How can a small helical protein cover a surface that mixes greasy side chains, charged groups and exposed backbone? This site on 6-carboxy-5,6,7,8-tetrahydropterin synthase offers all three, and each calls for different chemistry. All structures and binding outcomes here are computed rather than measured.

Target sequence: MGSYYSTKRIGPISTGHRQWRDPGHCSYVHGYGRYVQFVFACTTLDDKMWVVDFGGLKGIRKWLEDQWDHRLLIASDDPLLDAFKALHEKGGINLHVMDVEKGWGPGIEASCKFVHDYIDPLIREQSENRCWVKRVEIWEHENNSAFYEGD

Starting minibinder: SEELRRAIQERMDTHRAIAADERYSDQGRKFASLLVEEIELLLANPKFTLKEVEQVAQSLLQVIAAFYPPQ

Computed backbone of the complex, before any changes:
Amino acid sequence: MGSYYSTKRIGPISTGHRQWRDPGHCSYVHGYGRYVQFVFACTTLDDKMWVVDFGGLKGIRKWLEDQWDHRLLIASDDPLLDAFKALHEKGGINLHVMDVEKGWGPGIEASCKFVHDYIDPLIREQSENRCWVKRVEIWEHENNSAFYEGD
Amino acid sequence: SEELRRAIQERMDTHRAIAADERYSDQGRKFASLLVEEIELLLANPKFTLKEVEQVAQSLLQVIAAFYPPQ
């Protein structure tokens, strides 16, 4: 039995982040556009012979923008978290704290899991479990990407 | 170290210049002004090393460049 797949790519989303454990340049905040690509899957097409109705996915871009656009992504265990929180409280910066205990983080690998953890349940609920998110892939300004595959 | 203190001072001076620069939006200028205040508080806080304060100061310049570029 095979599966059908379809994809949707959303972006760019302007996001800043740092990898605080990097001994080099990535421990400084840097910002790039992120493109987020979903692979949706099913074993049975819908009434219109589709995997998903892309028109029904409009809320995903809005959600991604609300989570990340013009925000600094920072790990919940970052030693500078309190300094950045103080700036957020003064209204100088918008912050998104990525809970490392959930396997999330500011790097694109762990950010893929964050997106998958939110979107996959929505797709399953909307399709009455006919569809799911096979993969989330994130591309940054460079020609680099990472992905997370759930099940 | 003396080099880190000089670098922090240079970063703070750059933020002060941005705060007075009309090429930046009201939000960008306000952000830059708040950053000077925050960096000063971090310098006074013994929890943070000079290197950590320098990282914050430089990182905030990158945030301005990415999110609040001049016109």

Each round makes substitutions in the reference, the best design so far, and is judged against it. Residues belong to the binder unless marked as the target's.

Problem 1. What does L35A, in helix 2, do to the starting design?

Solution. The variant is predicted to bind far better and becomes the reference. Leu35 rests against target Leu87, which alanine hardly reaches. Elsewhere, Tyr68 gains a hydrogen bond to the target's Gly92 backbone. The smaller side chain may relieve crowding and let the binder settle.

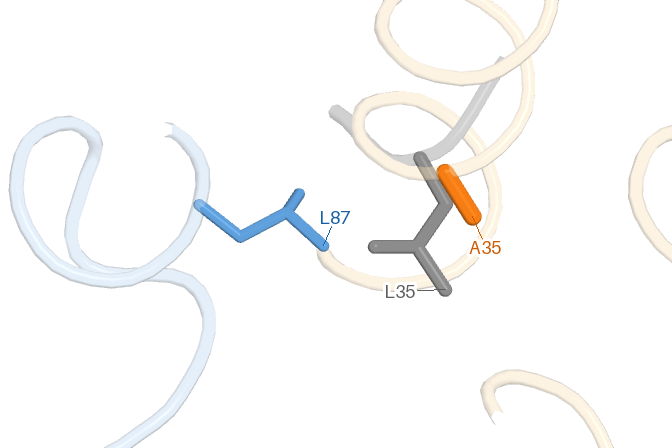
L35A beside target Leu87, with the old side chain gray, the new one orange and the target blue. Only one of the repeated predictions is pictured each time, with dashes for its possible hydrogen bonds; the text goes by what most predictions agree on, which may be fewer bonds.

Problem 2. How does L42I+K47V, in helix 2 and the following loop, compare?

Solution. The calculation disfavors it. Ile42 largely loses leucine's contact with target Ala83, and Val47 cannot keep lysine's salt bridge to target Asp82. Either loss could be responsible.

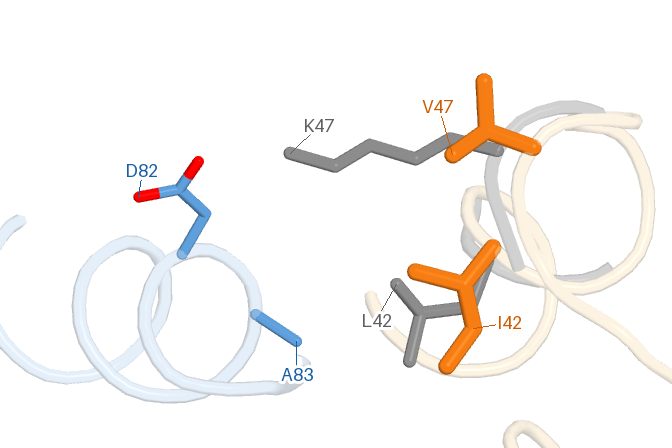
L42I+K47V with target Asp82 and Ala83.

Problem 3. What follows from V56F, in helix 3?

Solution. It is a far better predicted binder and is carried forward. Valine touches only target Leu80, whereas phenylalanine also reaches the target's Ala83, Phe84 and Leu87. The ring probably fills a hydrophobic patch that valine leaves partly uncovered.

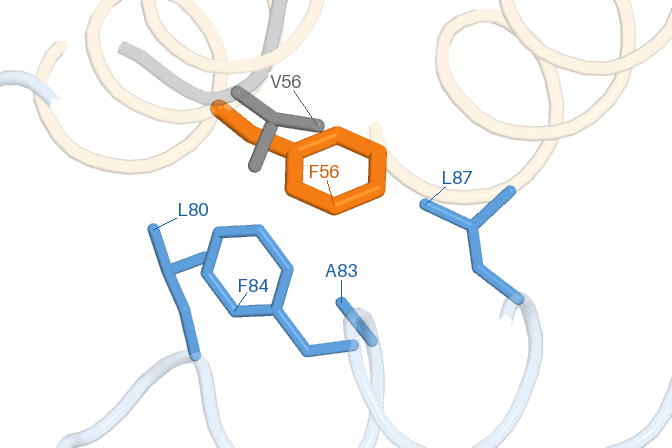
V56F with target Leu80, Ala83, Phe84 and Leu87.

Problem 4. Does shortening an acid in helix 3, with E54D, matter?

Solution. The change is computed to be unfavorable. Glu54 lies against target Tyr28 and hydrogen-bonds to it, while aspartate only grazes it. Charge without reach seems insufficient.

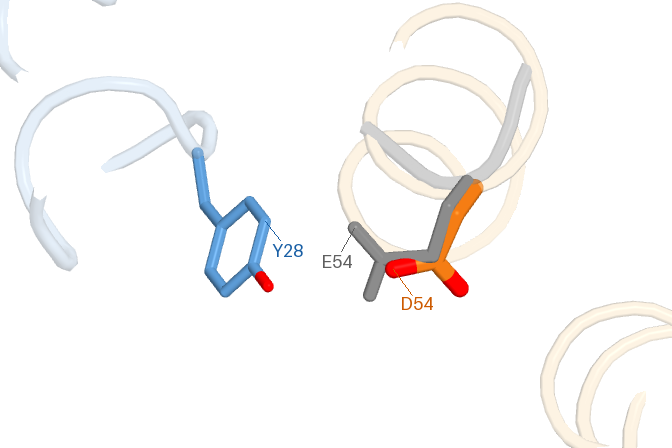
E54D with target Tyr28.

Problem 5. What happens when E38K reverses a charge in helix 2?

Solution. The design is predicted to bind far worse. Lys38 still touches target Leu87, but glutamate's salt bridge to target Lys90 is gone. The neighboring positive charges plausibly repel each other.

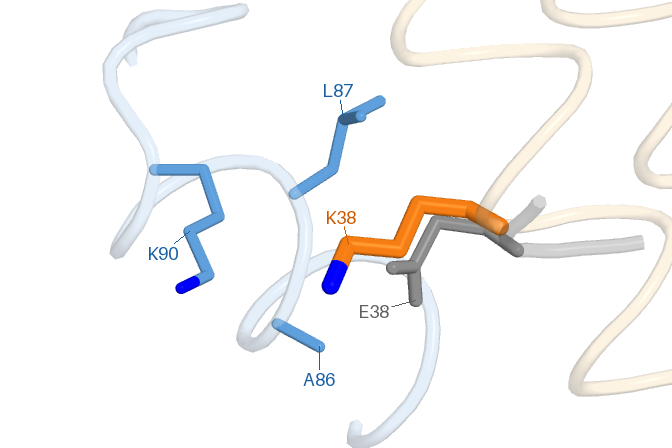
E38K with target Ala86, Leu87 and Lys90.

Problem 6. How does E54Q, which keeps length but removes charge, fare?

Solution. It gives a poorer predicted binder. Like aspartate, glutamine loses the hydrogen bond and most of the contact with target Tyr28. Together, these variants suggest that the tyrosine needs a carboxylate held at glutamate's distance.

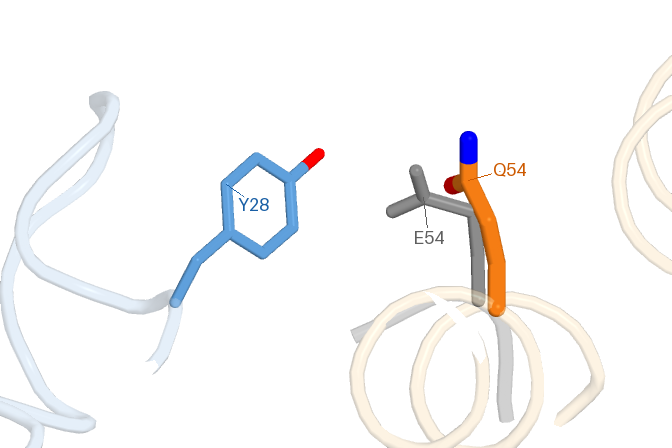
E54Q with target Tyr28.

Problem 7. What is the effect of L42Y+F67L, spanning helices 2 and 3?

Solution. The pair is strongly disfavored by the calculation. Tyr42 adds contact with target Leu80 and a hydrogen bond to the target's Ala83 backbone. Leu67 keeps target His70 but gives up target Thr15 and Arg71, and Lys47 loses its salt bridge. Bulk at 42 or the missing ring at 67 could be costly, but the effects are not separated.

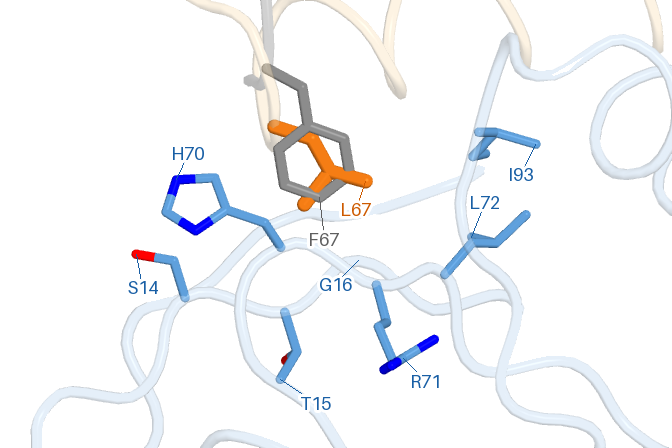
F67L with target residues including Thr15, His70 and Arg71.

Problem 8. What does the shorter acid of E38D do?

Solution. Predicted binding is about the same, so the reference stands. Asp38 lets go of target Leu87 but preserves the salt bridge to target Lys90. Length appears less critical here than at 54.

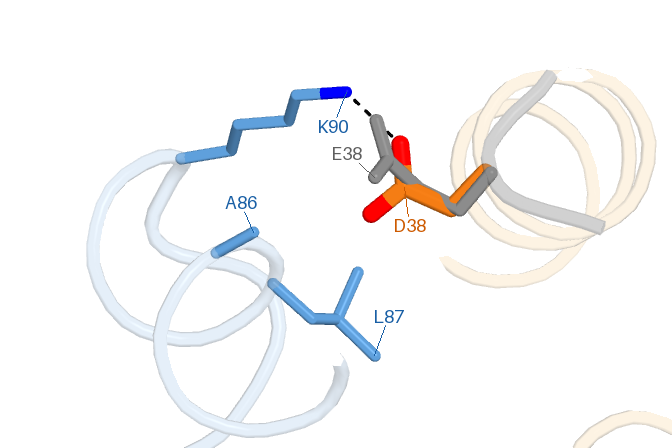
E38D with target Ala86, Leu87 and Lys90.

Problem 9. How does the combination F31H+L42Y+K47H+E52M perform?

Solution. It is predicted to bind worse. In helix 2, His31 trades phenylalanine's packing against target Gly92 and Ile93 for a hydrogen bond to that glycine's backbone. Tyr42 stays on target Ala83, His47 loses the bridge to target Asp82, and Met52 adds contact with target Leu80. No single substitution can be blamed, although L42Y again appears in a disfavored design.

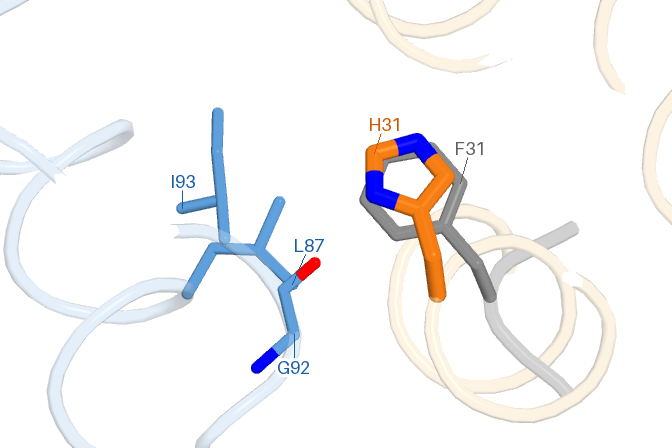
F31H with target Leu87, Gly92 and Ile93.

Problem 10. What comes of Y68N, in the loop after helix 3?

Solution. The calculation is essentially indifferent, and Tyr68 stays. Asparagine loses the hydrogen bond to the target's Gly92 backbone and finds no lasting partner. That bond apparently contributes little, perhaps because water can replace it.

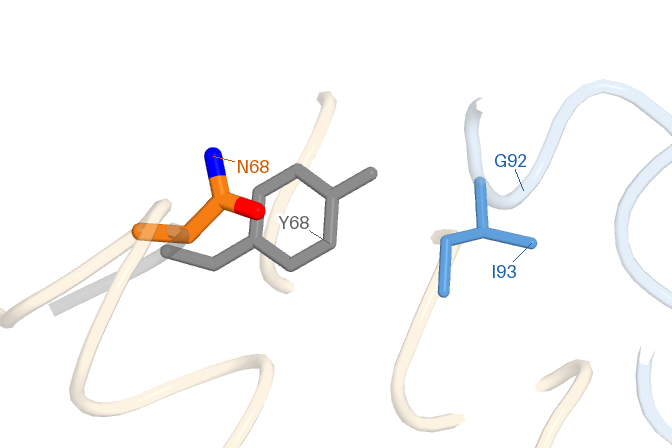
Y68N with target Gly92 and Ile93.

Problem 11. Does adding a hydroxyl through F67Y change anything?

Solution. It is computed to be roughly neutral and is not kept. Tyrosine holds on to target His70 while losing target Thr15 and Arg71, which suggests that the same losses do not alone explain round 7.

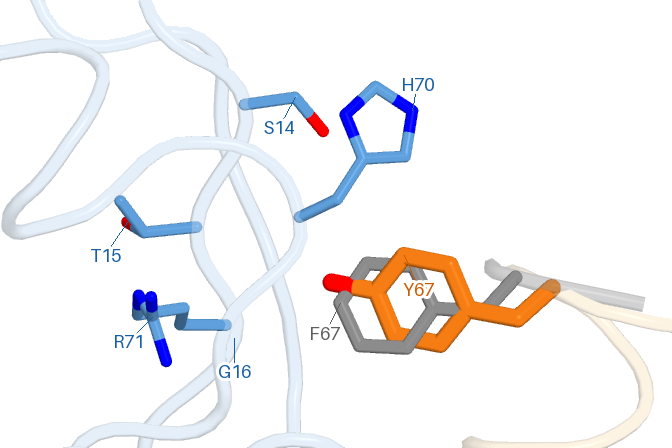
F67Y with target residues including Thr15, His70 and Arg71.

Problem 12. How does E52W, early in helix 3, compare?

Solution. The variant is predicted to bind about as well, leaving the reference unchanged. Glu52 touches target Pro79, and tryptophan extends to target Leu80 too. Extra hydrophobic contact brings no evident benefit here.

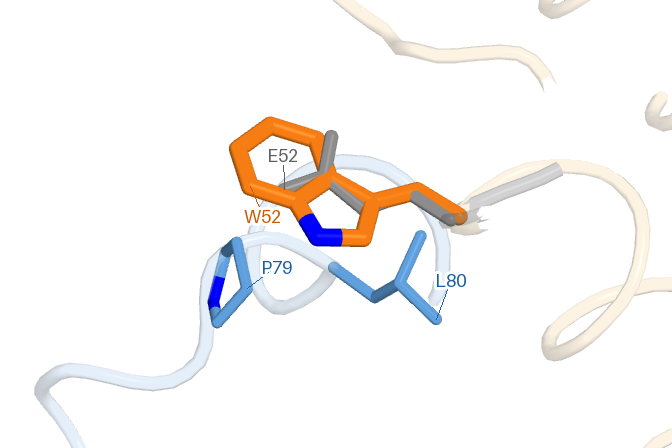
E52W with target Pro79 and Leu80.

Problem 13. What does F48Y+A66I do, in the loop before helix 3 and near that helix's end?

Solution. The calculation favors it, making it the new reference. Tyr48 leans on target Leu80 just as phenylalanine does. Ala66 touches target Tyr32, whereas the larger Ile66 lies against target His30 and Gly31. That altered fit may explain the gain, but neither substitution is tested alone.

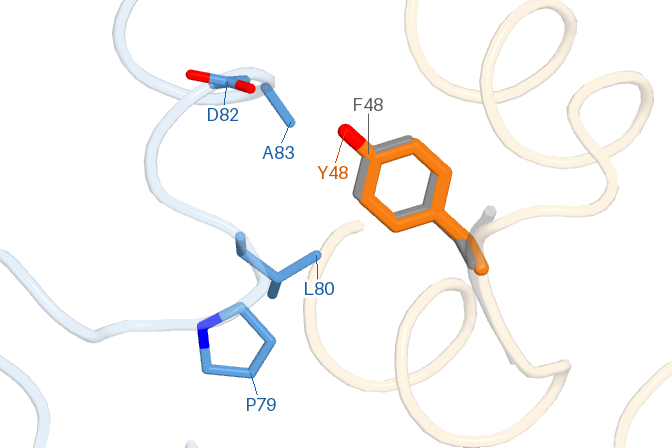
F48Y with target Pro79, Leu80, Asp82 and Ala83.

Problem 14. What results from L60P, in the middle of helix 3?

Solution. A poorer predicted binder results. Leu60 sits against target Leu87, which proline scarcely meets. Proline also lacks the backbone NH used in helical hydrogen bonding, so it may distort the helix, consistent with neighboring Ser59 losing its bond to the target's Val29 backbone.

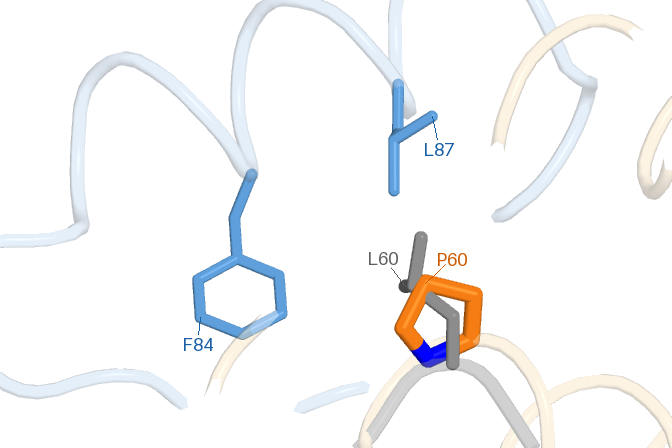
L60P with target Phe84 and Leu87.

Problem 15. How does F56L, exchanging aromatic for aliphatic, fare?

Solution. It is a comparable predicted binder, and Phe56 remains. Leucine still covers target Leu80, Ala83 and Phe84, missing only target Leu87. The position seems to need more hydrophobic reach than valine offers, though not necessarily a ring.

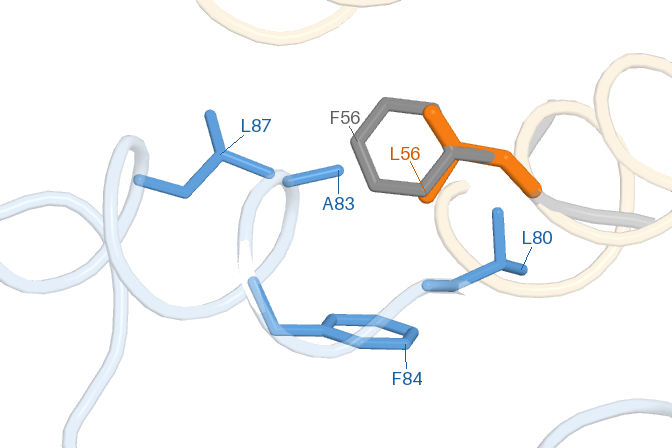
F56L with target Leu80, Ala83, Phe84 and Leu87.

Problem 16. What happens when F67E replaces a ring with an acid?

Solution. Predicted binding hardly shifts, and the reference holds. Glu67 loses target Arg71 but stays against target His70 and adds a hydrogen bond to it. The polar interaction may offset the lost packing.

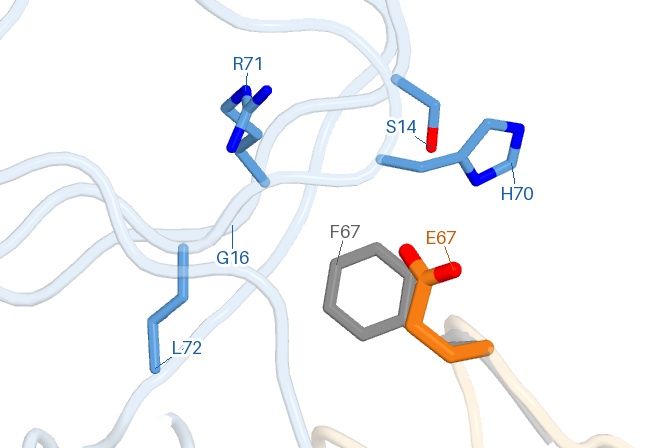
F67E with target residues including His70 and Arg71.

Problem 17. What is the joint effect of R23A+F31L+K47N+Q62N?

Solution. The set is computed to be favorable and is adopted. Leu31 preserves the packing against target Gly92 and Ile93. In helix 3, Asn62 replaces glutamine's contact with target Val29 by a hydrogen bond to its backbone. Loop position 23 has no stable target contact before or after, and Asn47 gives up only a glancing touch of target Asp82. Elsewhere, Lys30 gains a hydrogen bond to the target's Lys90 backbone. The new backbone bonds may help, but credit belongs to the whole set.

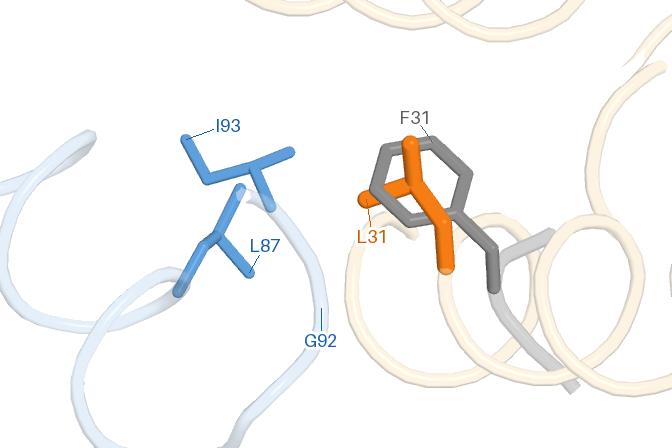
F31L with target Leu87, Gly92 and Ile93.

Problem 18. What does removing a charge with E38L do?

Solution. It is neither favored nor disfavored by the calculation, so Glu38 is retained. Leucine forfeits the salt bridge to target Lys90 but nestles against target Ala86 and Leu87. Packing may compensate, and the large penalty for E38K looks more like the cost of a positive charge than of a missing bridge.

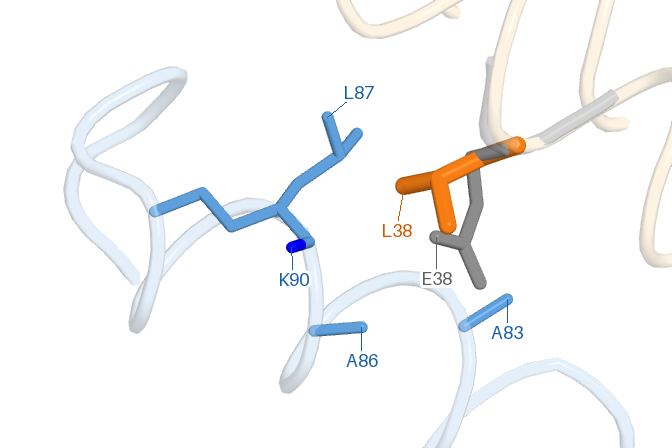
E38L with target Ala83, Ala86, Leu87 and Lys90.

The best design overall comes from round 17. It carries R23A+F31L+L35A+K47N+F48Y+V56F+Q62N+A66I, has a confidently modelled interface, and is predicted to bind far better than the start.

Final sequence: SEELRRAIQERMDTHRAIAADEAYSDQGRKLASLAVEEIELLLANPNYTLKEVEQFAQSLLNVIAIFYPPQ

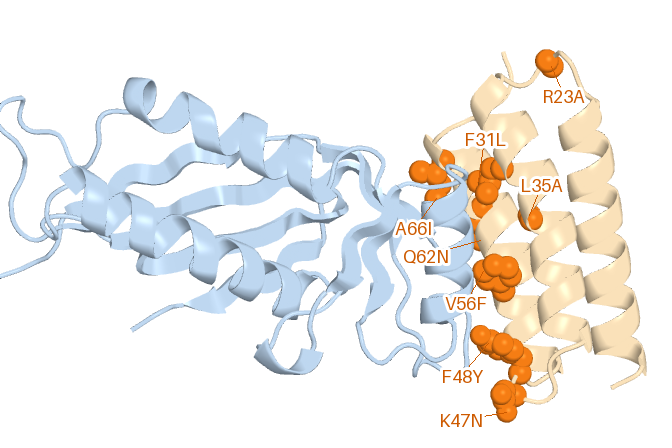
The final complex, with the target pale blue, the binder pale orange and side chains that differ from the start as orange spheres.

The predictions chiefly favor well-distributed bulk over the target's hydrophobic patch of Leu80, Ala83, Phe84 and Leu87. On the binder, that means a small alanine at 35, phenylalanine or leucine at 56, and leucine at 60. They also favor glutamate at 54 to engage target Tyr28, and an acid or leucine at 38, near target Lys90.

Leu31, Tyr48, Asn62 and Ile66 are favored only as members of combinations. Keeping Leu42 is prudent, since every design replacing it is predicted to bind worse, though always with other substitutions present. Positions 52, 67 and 68 tolerate the single substitutions tried. The predictions argue against lysine at 38, leucine at 35, valine at 56, aspartate or glutamine at 54, and proline at 60.